A leucine on one helix of the target, a bacterial ferredoxin, sits where both helices of a 64-residue minibinder come down on its surface. Nonpolar side chains and glutamines surround it, and the site continues along a neighbouring helix to a patch of charged residues.

Target sequence: MQHSSQHHTHGTTGMSPAMQACIEACGECHDVCLTTVQHCLQHGGQHVEPAHMTIMMDCVQICETAKDFMLRGSRLHAQVCRACAEVCEACAQSCEAIDDPDGAMRACADACRRCAQECRRMAQAA

Starting binder: DLFRIIVEFFIKRLATDDAVLRMARRRLARGPDPGVERFYNELTEEVRELKRILRRIIRRHRRR

Predicted structure:
């Protein structure tokens, strides 16, 4: 028996599967990046280097913004998604540069790269 | 409406920043870290400035 997910109608009935996937990726990336900020604060040192923390906070913010533009049906969502993709790629690279014994930085980088891919697709489809 | 978008953006930004400030405070309660302390101080000043800018934007909008 399957209750997977998204057969029932939402208030966004006209939303394409591609946009729904992008929204989901942005939400996941936002949540993972914010959790990873807490991880970085716990470690200190290299994890809280200014350039790293800046791109982490940028990623948290741009992912939520892109999600909101898509959910609100803004005709400008593609422009925000283009910026989001660039920020997510930079964030992934920053996370990959940190020696991470427990895998949290790798998991964050993976979520960021998935989000960047979906955002690039959304930006190009416009 | 550009005003609504700007206000929503600032409100969400401030909510996130407040959460991150609490994370940093909890970490600093466990012991000093120069990097975390620098980050905390910088974000605190940023939040203060963002709140000031938002209040100006709201006041100027209401006058128009």
């Amino acid at each position: 028996m399957q209750h997977s997910s998204q057969h029932h109608t939402h208030g966004t009935t006209g939303m394409s599967p591609a946009m729904q996937a992008c929204i989901e990726a942005c939400g996941e990336c936002h949540d993972v990046c914010l959790t990873t900020v807490q991880h970085c604060l716990q470690h200190g040192g290299q994890h809280v280097e200014p350039a790293h923390m800046t791109i982490m906070m940028d990623c948290v913010q741009i992912c939520e913004t892109a999600k909101d533009f898509m959910l609100r049906g803004s005709r400008l969502h593609a422009q925000v998604c283009r910026a989001c993709a660039e920020v997510c790629e930079a964030c992934a690279q920053s996370c990959e540069a940190i020696d991470d014994p427990d895998g949290a930085m790798r998991a964050c980088a993976d979520a960021c790269r998935r989000c960047a891919q979906e955002c690039r697709r959304m930006a190009q489809a416009a | 409406d550009l005003f609504r978008i700007i206000v929503e953006f600032f409100i969400k930004r401030l909510a996130t920043d407040d959460a991150v400030l609490r994370m940093a405070r909890r970490r600093l309660a466990r012991g000093p870290d120069p990097g975390v302390e620098r980050f905390y101080n910088e974000l605190t000043e940023e939040v203060r400035e963002l709140k000031r800018i938002l209040r100006r934007i709201i006041r100027r909008h209401r006058r128009r």

All structures and effects on binding described here are computed predictions, not measurements. Each mutant is made from the running best, which at first is the starting binder, and mutations always refer to the binder.

## Mutant 1: A24I and R30A

The binder's Ala24 rests against that central leucine, Leu41, while its Arg30 hydrogen bonds to the target's Gln42. Together, A24I and R30A are predicted to be deleterious and are dropped.

Ile24 still meets Leu41, but Ala30 has no lasting contact, and the binder's Arg27 loses its hydrogen bond to the backbone of Gln42. The bulkier isoleucine may nudge the helix away, although the two mutations cannot be separated here.

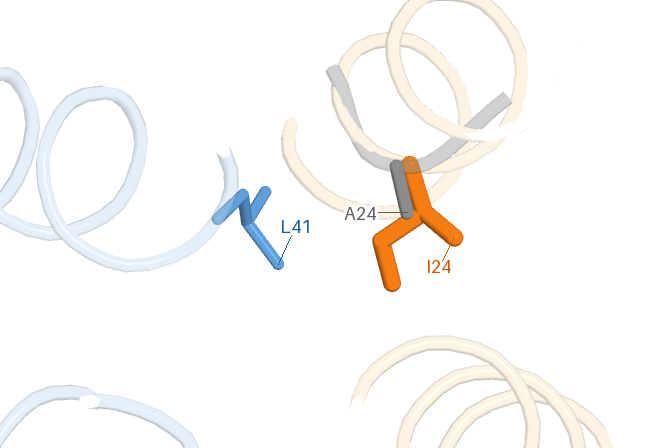
A24I beside Leu41, with the old side chain in gray, the new one in orange and the target residue in blue. These views use one predicted model apiece and draw its polar contacts as dashes; the discussion ignores those that don't recur across predictions.

## Mutant 2: F9S and R13N

F9S replaces a ring lying against the target's Gln61 and Thr65, and R13N shortens a side chain that hydrogen bonds to Gln61. The pair is predicted to be neutral and is not kept.

Ser9 loses touch with the target, and Asn13 reaches Gln61 without the hydrogen bond. This suggests that the original contacts contribute little.

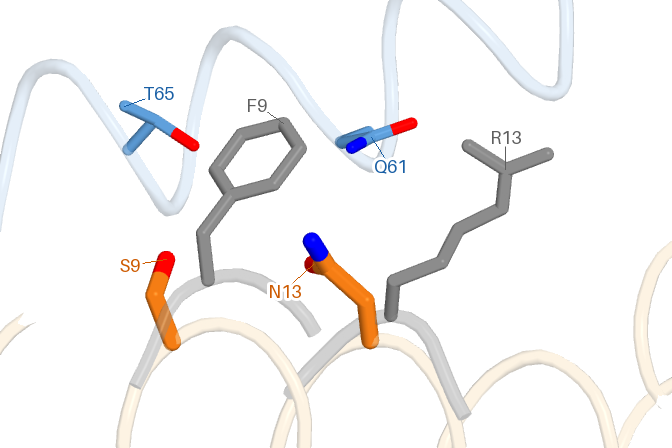
F9S and R13N with the target's Gln61 and Thr65.

## Mutant 3: F39A

Phe39, on the binder's second helix, lies against the target's Leu41 and Met53. F39A is expected to reduce affinity, so phenylalanine stays.

Alanine reaches neither residue, and a new salt bridge from the binder's Glu8 to the target's Arg72 does not compensate. This greasy patch probably needs a large side chain to cover it.

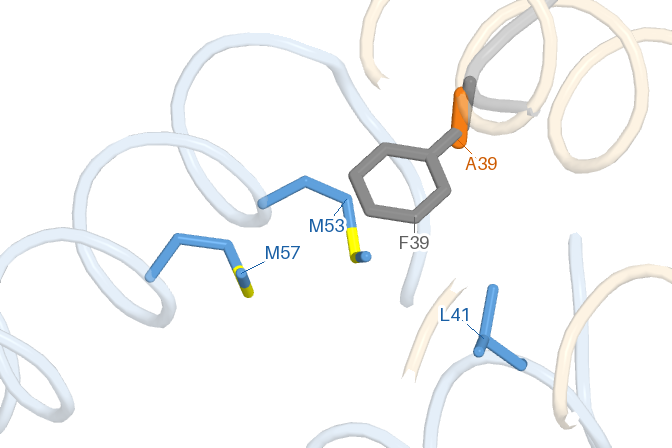
F39A with the target's Leu41, Met53 and Met57.

## Mutant 4: T16V and M23L

The binder's Thr16 only grazes the target's Leu34 and Val60, whereas its Met23 spreads across Leu34, Gln38 and Leu41. Combining T16V with M23L gives a predicted loss, and neither is retained.

Val16 remains marginal, and Leu23 holds on to Gln38 alone. Methionine's long, flexible chain may span the target's leucines in a way that a branched one cannot, though T16V could share the blame.

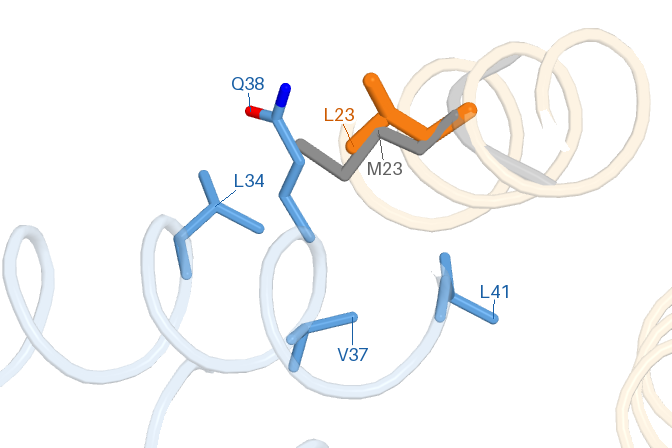
M23L with the target's Leu34, Val37, Gln38 and Leu41.

## Mutant 5: R30N

R30N changes only the arginine that hydrogen bonds to the target's Gln42. Predicted affinity is about the same, and the running best stands.

Asn30 makes no stable contact, so this hydrogen bond looks dispensable, perhaps because water serves Gln42 equally well. That makes A24I the likelier cause of the first mutant's loss.

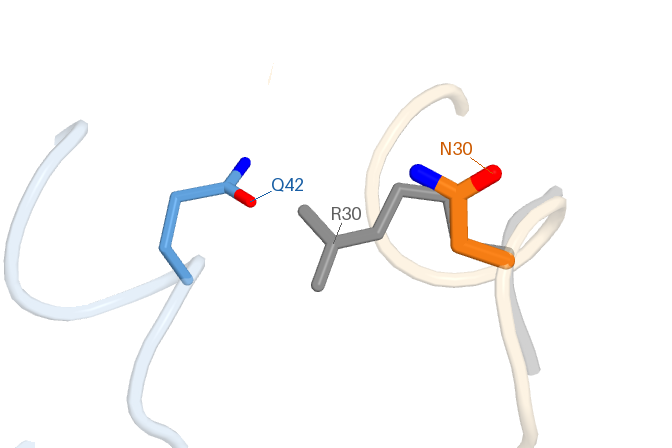
R30N with the target's Gln42.

## Mutant 6: R26N

The binder's Arg26 sits on the first helix with no regular partner on the target. R26N is predicted to be neutral and is left behind. Asparagine finds no partner either, as fits a position outside the interface.

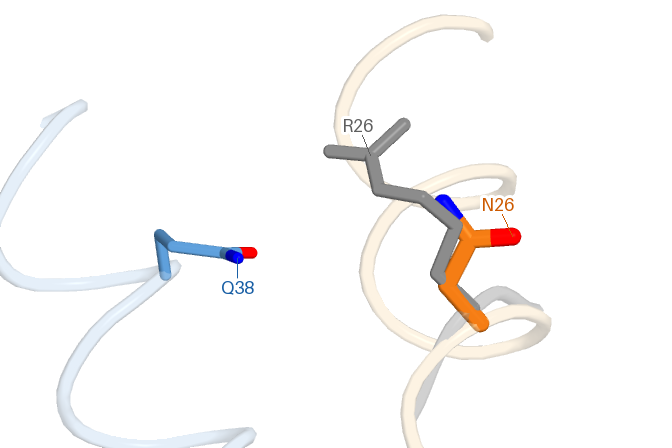
R26N with the target's Gln38.

## Mutant 7: F9I and D33N

F9I replaces the ring against the target's Gln61 and Thr65. D33N removes a charge from the binder's loop, which skims the target's His43, Gly44, Gly45 and Val48. No real change in affinity is expected, and the pair is not adopted.

Both new side chains touch the target only lightly, and the binder's Arg38 leaves the target's Pro50. The mutations may each be harmless, or their effects may cancel.

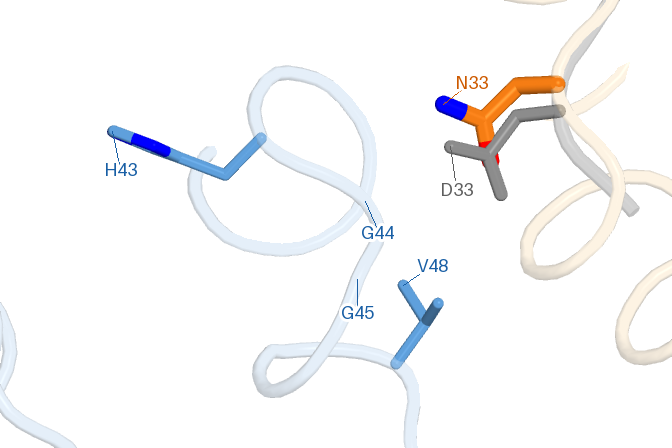
D33N with the target's His43, Gly44, Gly45 and Val48.

## Mutant 8: I5E and F9I

The binder's Ile5 brushes the target's Phe69 and Arg72, and its Phe9 rests on Gln61 and Thr65. I5E with F9I is expected to enhance affinity, and this mutant becomes the running best.

Glu5 forms a salt bridge with Arg72, as does the binder's Glu8, while Ile9 settles against Thr65. Offering acidic partners to a positive residue is a plausible source of the gain, but this mutant alone cannot divide the credit.

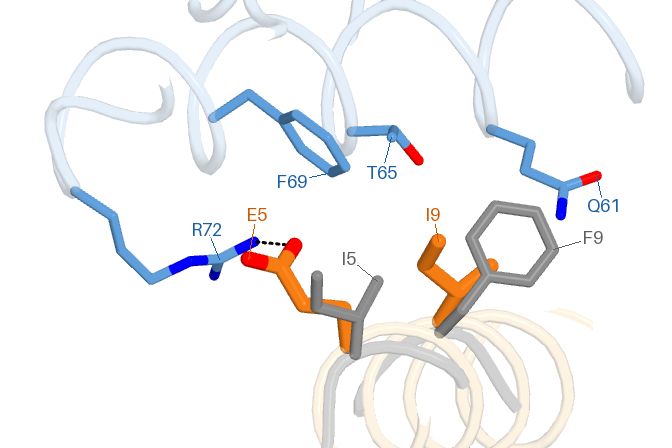
I5E and F9I with the target's Gln61, Thr65, Phe69 and Arg72.

## Mutant 9: R13I and V20I

R13I alters the arginine hydrogen bonded to the target's Gln61, and V20I enlarges a valine nestled against Val37 and Met57. The result is a predicted loss, and both are discarded.

Ile13 touches Gln61 but cannot hydrogen bond through its side chain, and Ile20 extends to the target's Leu34. The binder's Lys12 gains a salt bridge to Glu64, while its Ile9 comes off Thr65. Extra bulk at position 20 may shift the helix, though R13I could also matter.

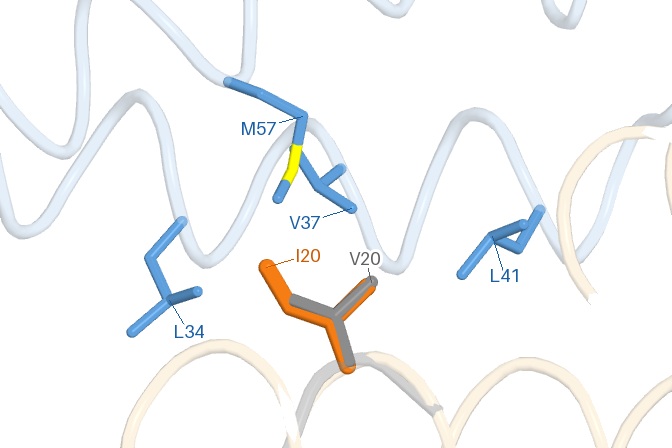
V20I with the target's Leu34, Val37, Leu41 and Met57.

## Mutant 10: E8D

E8D shortens the binder's Glu8, a salt bridge partner of the target's Arg72. The mutation is predicted to be neutral, and glutamate remains.

Asp8 hardly reaches Arg72. Nearby negative charge may be enough, or this particular bridge may add little.

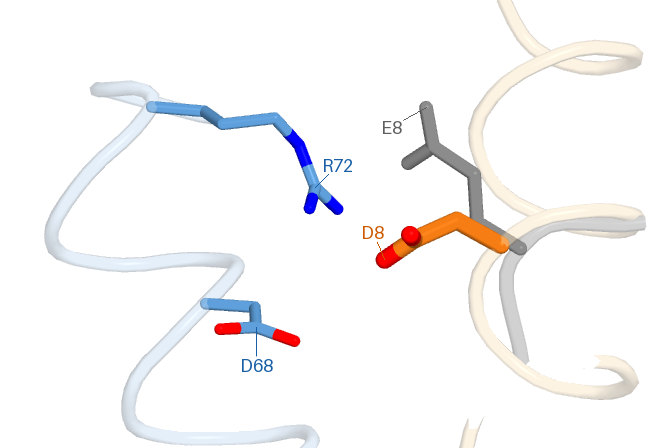
E8D with the target's Asp68 and Arg72.

## Mutant 11: V36Y and F39Q

On the binder's second helix, Val36 contacts the target's Leu41 and Val48, and Phe39 covers Leu41, Met53 and Met57. V36Y with F39Q is predicted to be strongly deleterious and is rejected.

The binder can no longer be placed reliably on the target, so its new contacts are unknown. Tyrosine may be too large for the valine's space, and glutamine too polar for the surface under the ring.

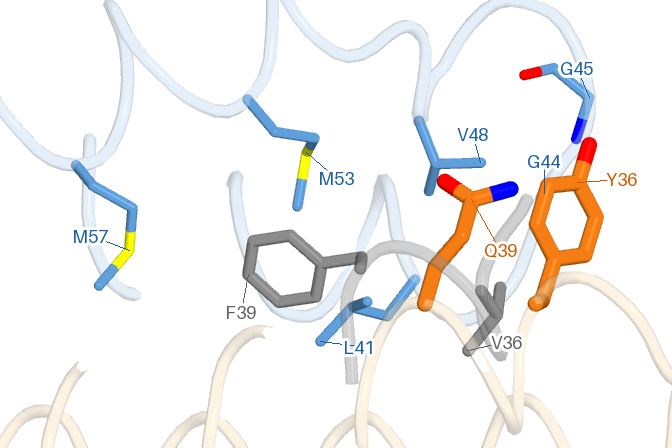
V36Y and F39Q, laid onto the earlier design's pose, with the target's Leu41, Val48, Met53 and Met57.

## Mutant 12: E8T and V20N

E8T removes an acid paired with the target's Arg72, and V20N puts an amide where valine meets Val37 and Met57. A large predicted loss follows, leaving the running best in place.

Thr8 has no persistent contact. Asn20 abandons the valine's partners to hydrogen bond with the target's Gln38 and touch Leu41, and the binder's Ile9, Arg13 and Met23 each lose a packing partner. A polar group on a nonpolar patch probably unsettles the interface, though V20N is not tested alone.

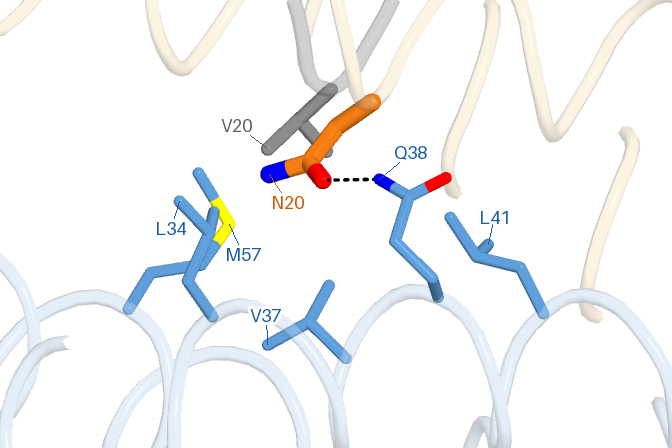
V20N with the target's Leu34, Val37, Gln38, Leu41 and Met57.

## Mutant 13: R4P

Arg4, near the start of the binder's first helix, has no sustained contact with the target. R4P is predicted to be beneficial and joins I5E and F9I in the running best.

Pro4 does not engage the target either, and the binder's Glu8 now lies near the like-charged Asp68 of the target, so the contacts do not explain the gain. Proline is often tolerated in a helix's first turn and might steady this end.

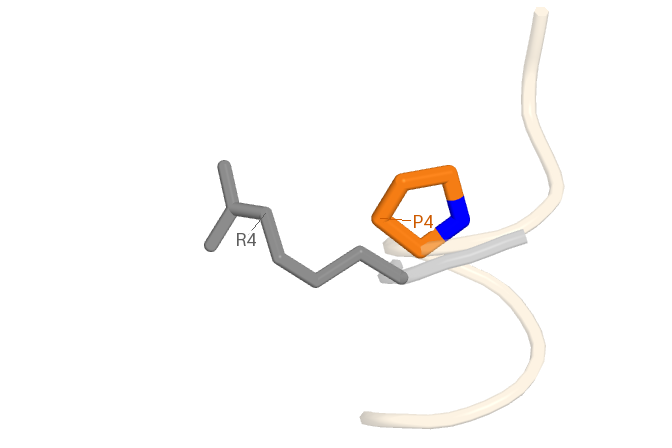
R4P, with no target residue close enough to be drawn.

## Mutant 14: A19L and D33N

The binder's Ala19 stays clear of the target, while its Asp33 lightly touches the target's His43, Gly44, Gly45 and Val48. A19L with D33N is expected to leave affinity much as it is, and neither goes forward.

Leu19 now leans on the target's Leu34, and Asn33 stays peripheral. An added nonpolar contact does not guarantee a predicted gain.

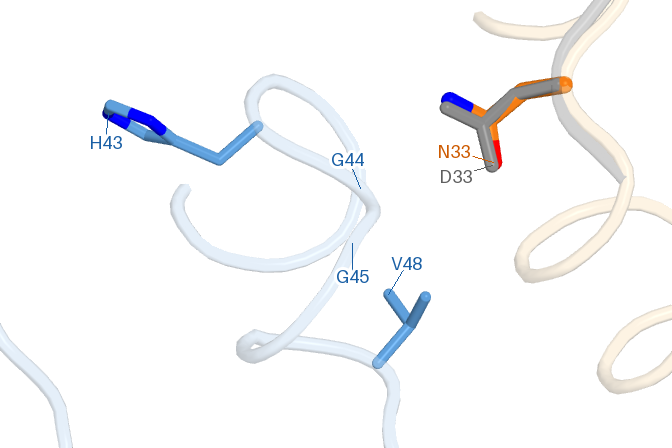
D33N with the target's His43, Gly44, Gly45 and Val48.

## Mutant 15: I9L and R64Q

In the running best, Ile9 sits against the target's Thr65 and Phe69, while the binder's last residue, Arg64, has no firm contact. I9L with R64Q is expected to reduce affinity and is set aside.

Leu9 keeps Thr65, but both it and the binder's Glu5 lose Phe69. Since Gln64 remains off the interface, side chain shape at position 9 is the likelier cause.

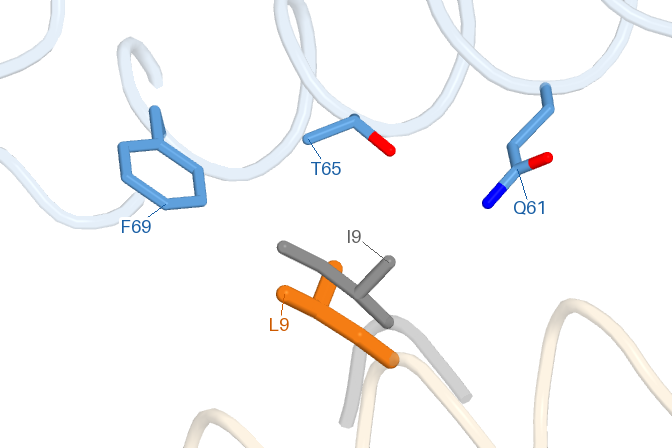
I9L with the target's Gln61, Thr65 and Phe69.

## Mutant 16: A15S

A15S adds a hydroxyl to an alanine in the binder's first helix that makes no consistent contact with the target. It is predicted to be deleterious, so alanine is kept.

Ser15 is equally detached, and the contacts offer no explanation. Serine favors helices less than alanine does and may weaken the binder's own fold.

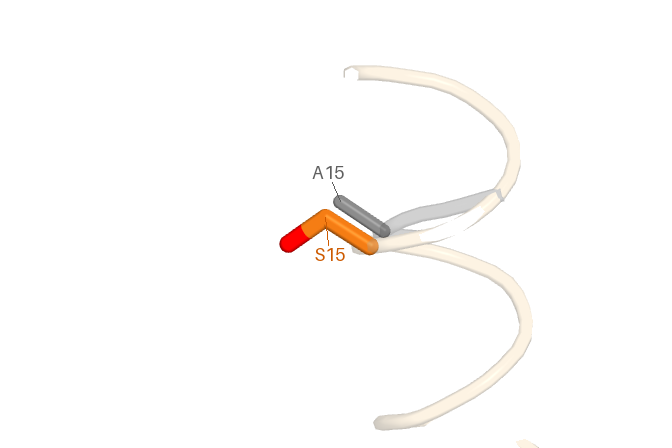
A15S, with no target residue near enough to show.

## Mutant 17: I9F

I9F restores the original ring where isoleucine meets the target's Thr65 and Phe69. The reversal brings a predicted loss, and Ile9 stays.

Phe9 only glances off Gln61 and Thr65 and misses Phe69. This single mutation shows that isoleucine is preferred in this background, probably because its compact, branched shape fits the surface better.

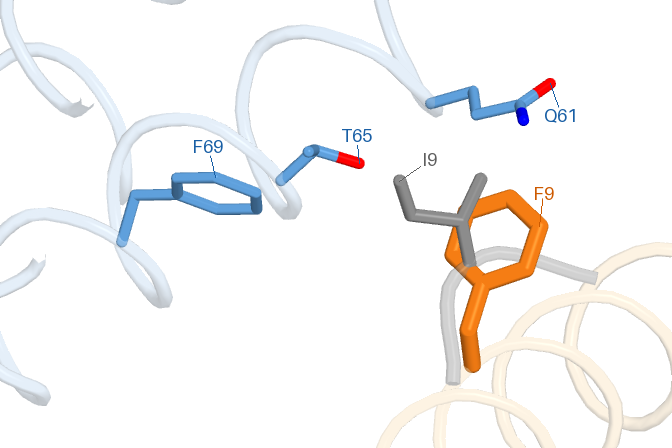
I9F with the target's Gln61, Thr65 and Phe69.

## What the target wants

The best design overall is mutant 13, carrying R4P, I5E and F9I. Its interface is modelled with confidence, and its predicted gain over the start is large.

Final binder: DLFPEIVEIFIKRLATDDAVLRMARRRLARGPDPGVERFYNELTEEVRELKRILRRIIRRHRRR

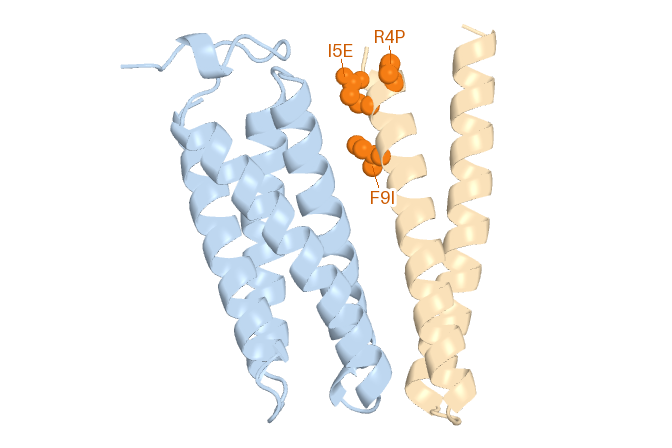
The final complex, with the target in pale blue, the binder in pale orange and the side chains that differ from the start as orange spheres.

The predictions favor a closely fitted nonpolar core. The binder's Met23, Ala24, Val36 and Phe39 surround the target's Leu41, Arg27 hydrogen bonds to the backbone there, and Val20 covers the target's Val37 and Met57. The clearest need is a large hydrophobic side chain at position 39. Paired mutations also suggest keeping positions 20, 24 and 36 small and nonpolar, and position 23 long and flexible.

At the charged end, they favor isoleucine at binder position 9 against Thr65 and Phe69, acidic residues near Arg72, and proline at position 4. In the final model, the binder's Glu8 bridges to Arg72, Glu5 rests on Phe69, and Lys12 pairs with Asp68.

Binder positions 26, 30 and 33 appear tolerant of asparagine. The changes to avoid, on these predictions, are added bulk or polarity in the core, loss of the ring at position 39, phenylalanine or probably leucine at position 9, and serine at position 15.